User: The target is a DUF3127 domain-containing protein from Hyphomicrobiales.

Target sequence: MNLNDAFPSNYLKSDDLKGREVKVTIANYKMEKLGDETKLVLFFEGKDKGMVCNKTNANRIAHFYGQNLDGWKGKEILLGTELVDFQGKTTEALRVKGGSKPSSDDGAPFDDSEIPF

Starting antibody Fv, numbered sequentially along each chain: VH: QVQLVQSGAEVKKPGASVKVSCKASGYTAINLGDSWVRQAPGQGIEWMGWIIPRRGIINYAQKVQGRVTMTTDRSTSTAYMDLRSLRSDDTAVYYCARKIKIYSWDKGEEYEKLVWGQGTTVTVSS VL: DVVMTQSPLSLPVTLGQPASISCRSSQSLVNSKGINLFNWFQQRPGQSPRRLIYKASNRDSGVPDRFSGSGSGTDFTLKISRVEAEDVGFYYCMQHNEKSATFGGGTKVEIK

The two are predicted to dock like this:
Amino acid sequence: MNLNDAFPSNYLKSDDLKGREVKVTIANYKMEKLGDETKLVLFFEGKDKGMVCNKTNANRIAHFYGQNLDGWKGKEILLGTELVDFQGKTTEALRVKGGSKPSSDDGAPFDDSEIPF
Amino acid sequence: QVQLVQSGAEVKKPGASVKVSCKASGYTAINLGDSWVRQAPGQGIEWMGWIIPRRGIINYAQKVQGRVTMTTDRSTSTAYMDLRSLRSDDTAVYYCARKIKIYSWDKGEEYEKLVWGQGTTVTVSS
Amino acid sequence: DVVMTQSPLSLPVTLGQPASISCRSSQSLVNSKGINLFNWFQQRPGQSPRRLIYKASNRDSGVPDRFSGSGSGTDFTLKISRVEAEDVGFYYCMQHNEKSATFGGGTKVEIK
Repeated sequence: MNLNDAFPSNYLKSDDLKGREVKVTIANYKMEKLGDETKLVLFFEGKDKGMVCNKTNANRIAHFYGQNLDGWKGKEILLGTELVDFQGKTTEALRVKGGSKPSSDDGAPFDDSEIPF
Repeated sequence: QVQLVQSGAEVKKPGASVKVSCKASGYTAINLGDSWVRQAPGQGIEWMGWIIPRRGIINYAQKVQGRVTMTTDRSTSTAYMDLRSLRSDDTAVYYCARKIKIYSWDKGEEYEKLVWGQGTTVTVSS
Repeated sequence: DVVMTQSPLSLPVTLGQPASISCRSSQSLVNSKGINLFNWFQQRPGQSPRRLIYKASNRDSGVPDRFSGSGSGTDFTLKISRVEAEDVGFYYCMQHNEKSATFGGGTKVEIK
């Protein structure tokens, strides 16, 4: 077993953002037992990884969309990274940077390239 | 991986209605639209219609226009096809298909895929 | 109304040999951008349909390279360069525009 096999690969990590800020839409959530703790995990539309949502990020999302987790479905958040101090070490952490309501205006006319076949 | 799981087989009398569900499981992908086709016993594939929820577009095949309603519930990632005023020639296996878009964080790229449900047998008999 | 006519209706094949299926449309399927709005589908016995080819000649993800599509306008061909046992089943062509789709009647491929 190498080091990479020892870490969960199914959850979003700060390195996955490649130093960018990325807009995602919350599709669903689950409460999962990870080790000795039960943690909130968010899943995003069109993305192949979920995010373990800590208290800091949950509070930031709640600031935009309220305390009811079912009310977060369909809502956009901006993900980025911040440098944080953890046990005396500076490390890069995933952070919710903003929120907004989803836009209803796509702008482009529908054509034959968008048929669902 | 995304899979589409359809509701179970239905036996109906003429004049009744049937509502077939098609639920996406696995990671959530962007839904680029849902299509419904059917296949009568020993016959080919017949297009019934499609719905593209983010565009607000629905198109139905002329043969079923007026008797069919297609919807998508985004919160449950489930598409529905409701066929009313059933006739014996509506006996078929009904399939849903979903065009999806997924961004792979590991590969750093976006891709599209057409995923199919397993089919739902609807039998309309007196 | 667009009519899609496939030939042959039944295609007995020998393992390892090439196979060819034709589809003819009653109207040209080329859009204003020069793209053929035409797909090929496979349905193995007891299974759901599977898209093989889109835009007349592009193989879908995971489709073996022994499958190829060609043609333009009204005449289209699906070729299998060397038939394998798993290629048994039905093959359907399909045309579309921004409002509708029409499938061909199908071609049954079976091993002699």

All structures and binding effects here are computed predictions, not measurements.

What does heavy I102Y + W105R do?

Expert: It scores level with the starting design, which remains the baseline. Heavy Trp105 lies against a target patch including Leu12, Leu17 and Val22, whereas neither Arg105 nor Tyr102 finds a lasting partner, and the antibody shifts. That patch may contribute little.

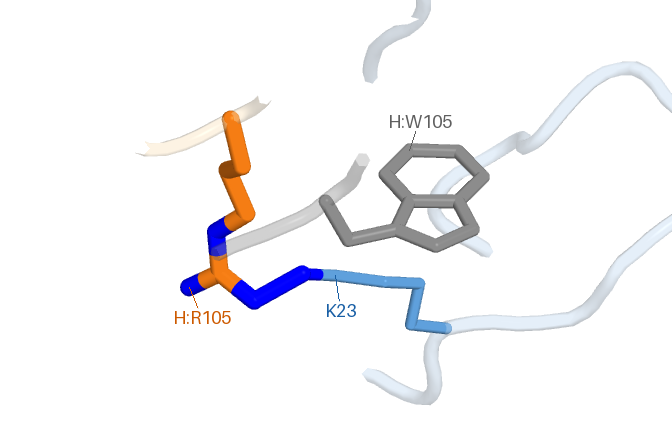
Heavy W105R near target Lys23, with the old binder overlaid on the new pose, the old side chain gray, the new one orange and target residues blue. Dashes in these pictures mark polar contacts in a single prediction; some don't hold up in repeat predictions, and the text doesn't count them.

User: What about heavy G33I + R54K with light L37W?

Expert: Again the score is about even, so the baseline stays. Heavy Ile33 reaches target Glu114, Ile115 and Pro116, heavy Lys54 grazes Asp105, and light Trp37 trades target Asp112 for Ile115. Heavy Ser35, Trp50 and Ile52 lose contacts with this same target tail, perhaps cancelling the gains.

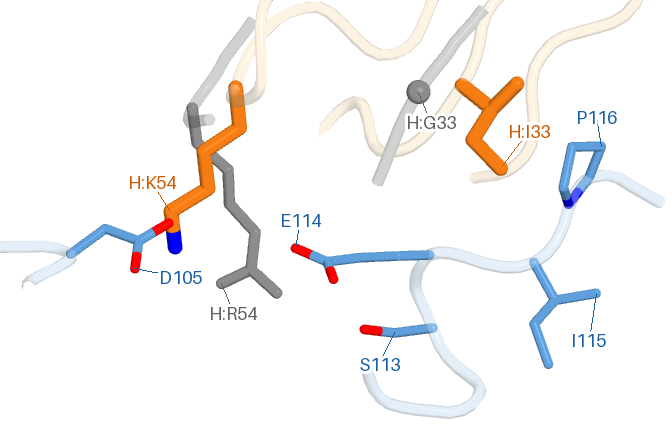
Heavy G33I + R54K with target Asp105 and Ser113 through Pro116.

User: And heavy I30F + K101Y + W105F?

Expert: This step scores far above the baseline and replaces it. The antibody moves off the target's Gly46 region. Heavy Phe30 now rests on target residues including Lys23 and Leu78, heavy Tyr101 on Phe64 and the Gly99 to Pro102 loop, and heavy Phe105 on Arg60, Phe64 and Lys97. Aromatic rings plausibly suit Phe64 and the long hydrocarbon stems of its basic neighbours, though no single mutation can take the credit.

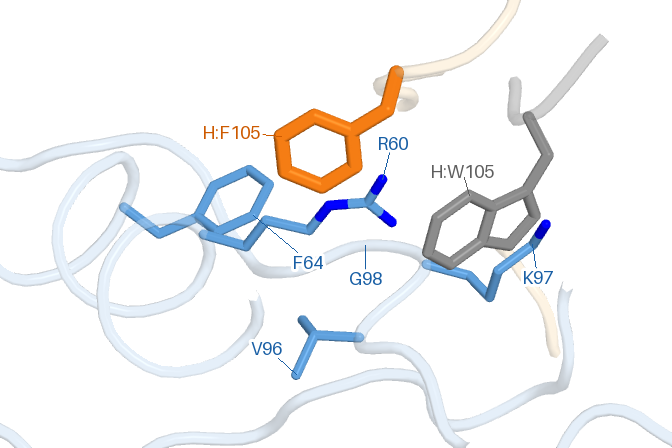
Heavy W105F with target Arg60, Phe64 and Lys97, the old binder overlaid on the new pose.

User: How does heavy F30S + G33L + D106T fare?

Expert: It falls far below the baseline. Serine removes the ring at heavy position 30, threonine cannot keep heavy Asp106's salt bridge to target Lys97, and leucine adds bulk near target Pro116. No reliable pose emerges, so the cause is unresolved.

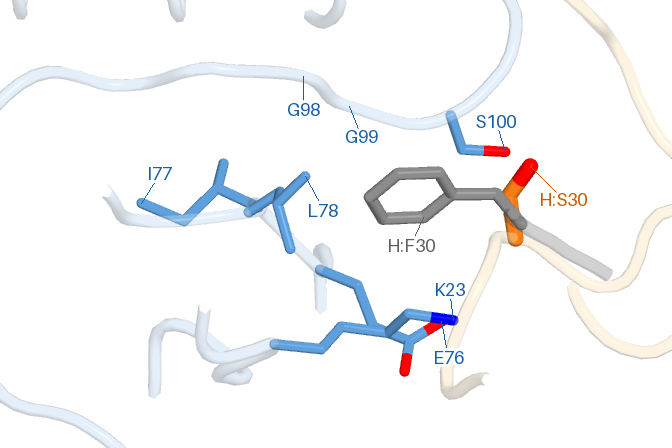
Heavy F30S overlaid on the earlier pose, with target Lys23, Glu76, Leu78 and Gly99.

User: What happens with heavy F105L + D106S and light N31D?

Expert: The result scores below the baseline. Heavy Leu105 only brushes target Arg60, giving up the ring's packing, and heavy Ser106 loses the salt bridge to target Lys97. Light Asp31 replaces a hydrogen bond to target Asp112 with a likely repulsion between acids. Any of these could contribute.

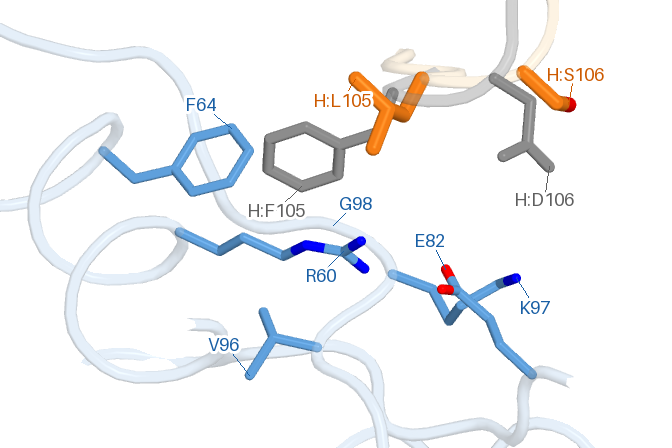
Heavy F105L + D106S with target Arg60, Phe64, Glu82 and Lys97.

User: And heavy F30I + F105W with light E98G?

Expert: That lands far below the baseline. It changes two well-packed heavy phenylalanines and removes the light side chain lying along target Phe110 to Asp112. The antibody cannot be placed with confidence, so contacts cannot show which change matters.

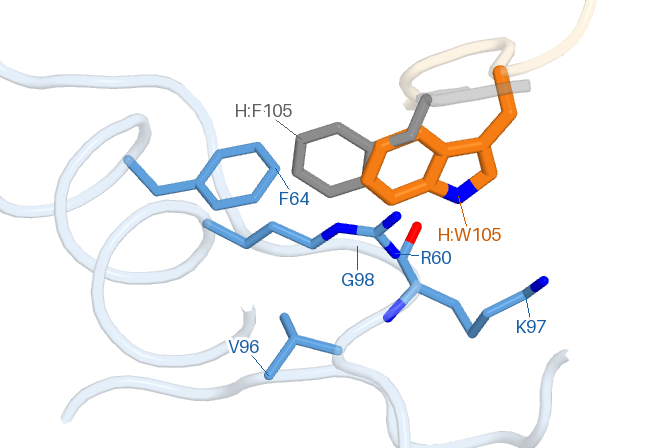
Heavy F105W overlaid on the earlier pose, with target Arg60, Phe64 and Lys97.

User: What does heavy S35G + K113P do?

Expert: It scores above the baseline, and both mutations carry forward. Heavy Gly35 gives up serine's hydrogen bond to the target Pro116 backbone, while heavy position 113 has no stable contact before or after. Elsewhere, light Asn39 gains a hydrogen bond to the target Phe117 backbone and heavy Arg74 loses contacts. These changes do not clearly explain the gain, though proline might restrain the third heavy binding loop.

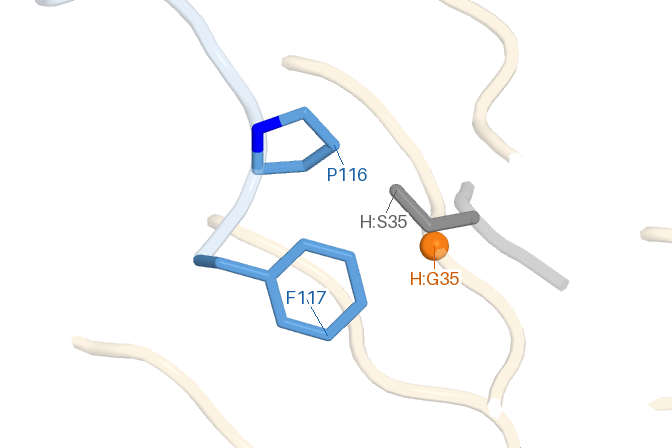
Heavy S35G with target Pro116 and Phe117.

User: How about heavy I57Y + Y101T?

Expert: The pair scores far below the baseline. Heavy Tyr57 keeps isoleucine's contact with target Phe110, but heavy Thr101 merely skims target Ser100, where tyrosine spans Phe64 and Ser100 to Pro102. Heavy Arg54 and Glu112 also let go of target Lys101. Losing the ring is the likelier cause.

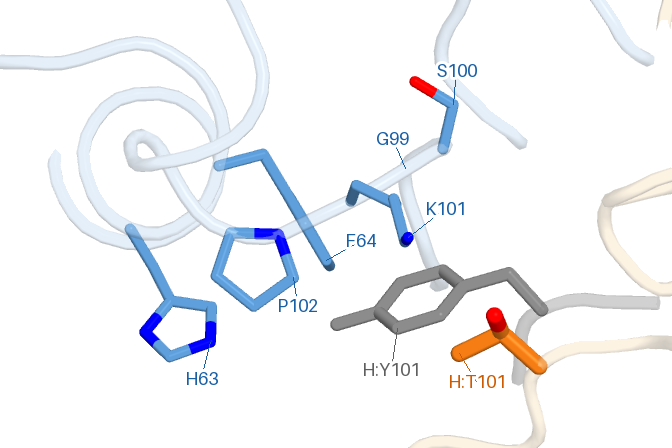
Heavy Y101T with target His63, Phe64 and Gly99 through Pro102.

User: And heavy Y27F + Y101D + F105V?

Expert: This also comes in far below the baseline. Heavy Phe27 gains target Leu78, and heavy Asp101 touches Phe64 and hydrogen-bonds to His63, but no longer covers the target loop around Lys101. Heavy Val105 loses the packing on target Arg60, His63 and Phe64. The new contacts apparently cannot replace two broad rings.

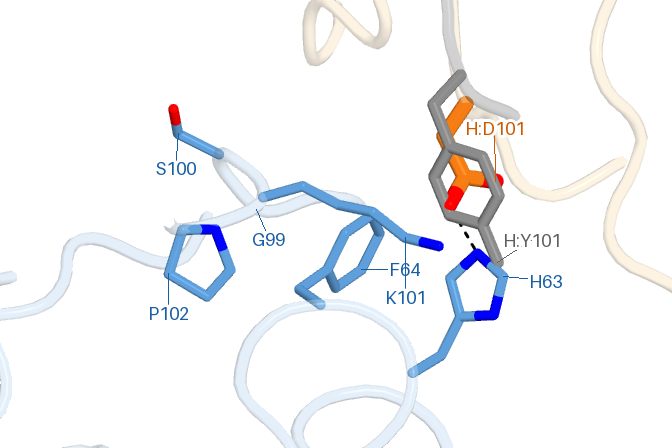
Heavy Y101D with target His63, Phe64 and Gly99 through Pro102.

User: What about heavy F30D + Y101K?

Expert: Its score is far below the baseline's. Both rings' contacts vanish and the antibody shifts, leaving heavy Asp30 near the like-charged target Glu45 and heavy Lys101 scarcely reaching target Gly46. Lysine may be a poor match for the former site beside the target's own Lys101.

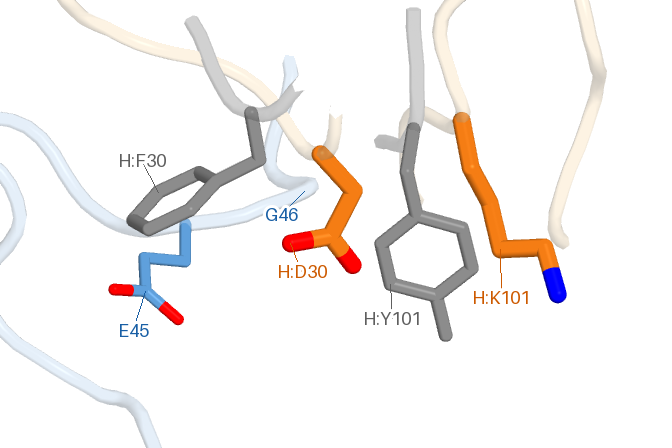
Heavy F30D + Y101K with target Glu45 and Gly46, the old binder overlaid on the new pose.

User: How does heavy F30G + G35V + E110P fare?

Expert: It scores above the baseline and takes its place. Heavy Gly30 gives up phenylalanine's packing, but heavy Tyr27 settles onto target Leu78, Lys97 and Gly98 and hydrogen-bonds to the Lys97 backbone. Another ring can apparently cover that patch, so losing Phe30 need not explain the earlier drops. Heavy Val35 adds nonpolar packing against target Pro116 and Phe117, while heavy Pro110 makes no lasting contact. Their separate contributions are unknown.

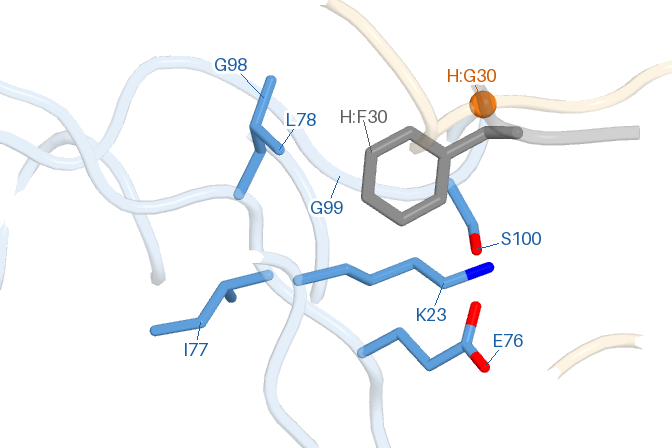
Heavy F30G with target Lys23, Leu78, Gly99 and Ser100.

User: What happens with heavy R54K + Y101L?

Expert: The score drops far below the baseline. Heavy Lys54 loses arginine's salt bridge to target Glu114. Heavy Leu101 still touches target Lys101, but loses Phe64, Pro102 and the hydrogen bond to His63. Hydrophobicity alone may not replace tyrosine, although either mutation could be responsible.

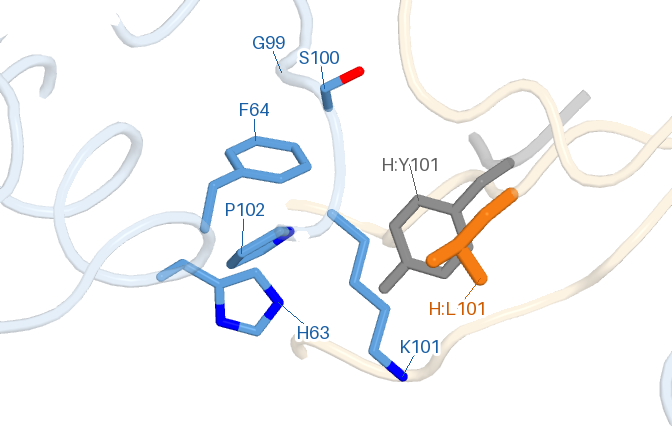
Heavy Y101L with target His63, Phe64, Lys101 and Pro102.

User: And heavy Y27V + Y103I?

Expert: Together they score far below the baseline. Heavy Val27 touches target Glu21 instead of the Leu78 patch. Heavy Ile103 keeps target Phe64 but loses His63, as does heavy Tyr101. Branched aliphatic side chains seem to lack the reach of these tyrosines.

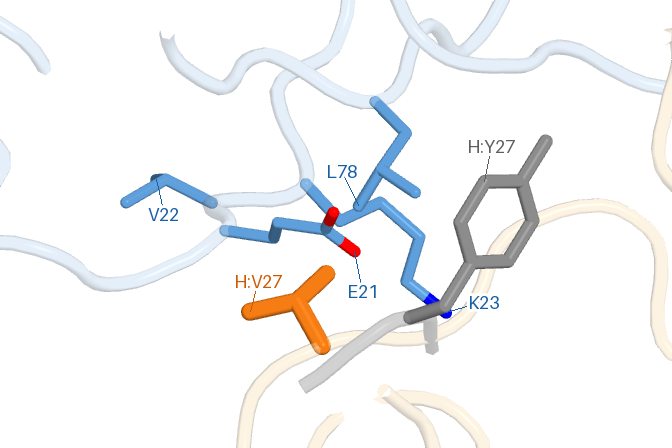
Heavy Y27V with target Glu21, Lys23 and Leu78, the old binder overlaid on the new pose.

User: What does heavy Y101K with light E98P do?

Expert: This step scores far below the baseline. Light Pro98 removes an acid near target Asp112 but could distort its own loop, and heavy Lys101 puts a positive charge in place of the ring beside target Lys101. Without a dependable pose, both explanations are tentative.

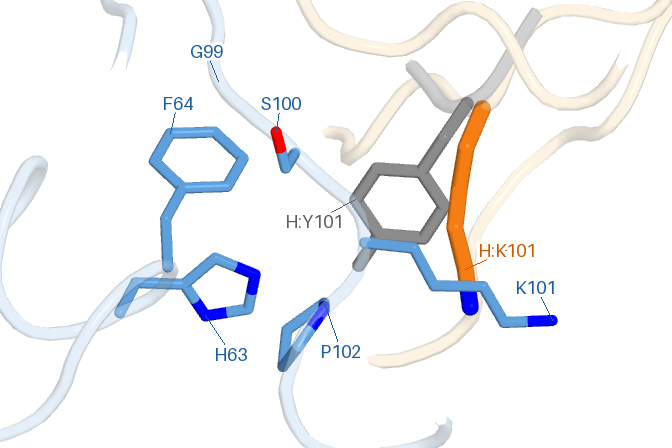
Heavy Y101K overlaid on the earlier pose, with target His63, Phe64 and Lys101.

User: Which design is best overall, and what does this target want?

Expert: The best carries heavy I30G + S35V + K101Y + W105F + E110P + K113P with the light chain unchanged. It scores far above the start, with a confidently predicted interface.

Its sequence: VH: QVQLVQSGAEVKKPGASVKVSCKASGYTAGNLGDVWVRQAPGQGIEWMGWIIPRRGIINYAQKVQGRVTMTTDRSTSTAYMDLRSLRSDDTAVYYCARKIYIYSFDKGEPYEPLVWGQGTTVTVSS VL: DVVMTQSPLSLPVTLGQPASISCRSSQSLVNSKGINLFNWFQQRPGQSPRRLIYKASNRDSGVPDRFSGSGSGTDFTLKISRVEAEDVGFYYCMQHNEKSATFGGGTKVEIK

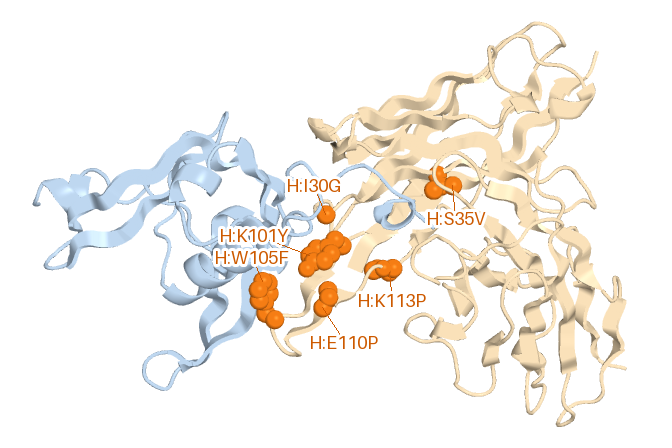
The whole final complex, with the target pale blue, the binder pale orange and side chains that differ from the start as orange spheres.

The predictions favor aromatic rings at heavy 101, 103 and 105 around the target helix bearing His63 and Phe64. Heavy Tyr101 has the most support, since every step replacing it scores far lower, though always alongside other mutations. The target's Leu78 patch also seems to suit a ring, supplied by heavy Tyr27 when position 30 is glycine.

At the target's tail, the predictions favor a nonpolar cradle for Pro116 and Phe117, including heavy Val35, Trp47 and Trp50 and light Phe41, Met94 and Phe103. Complementary charges surround it: heavy Arg54 and Arg55 meet target Glu114, and light Lys33 meets target Asp111. They disfavor combinations that put small, aliphatic or charged residues at heavy 101, strip the rings from heavy 27, 103 or 105, or add an acid beside target Asp112.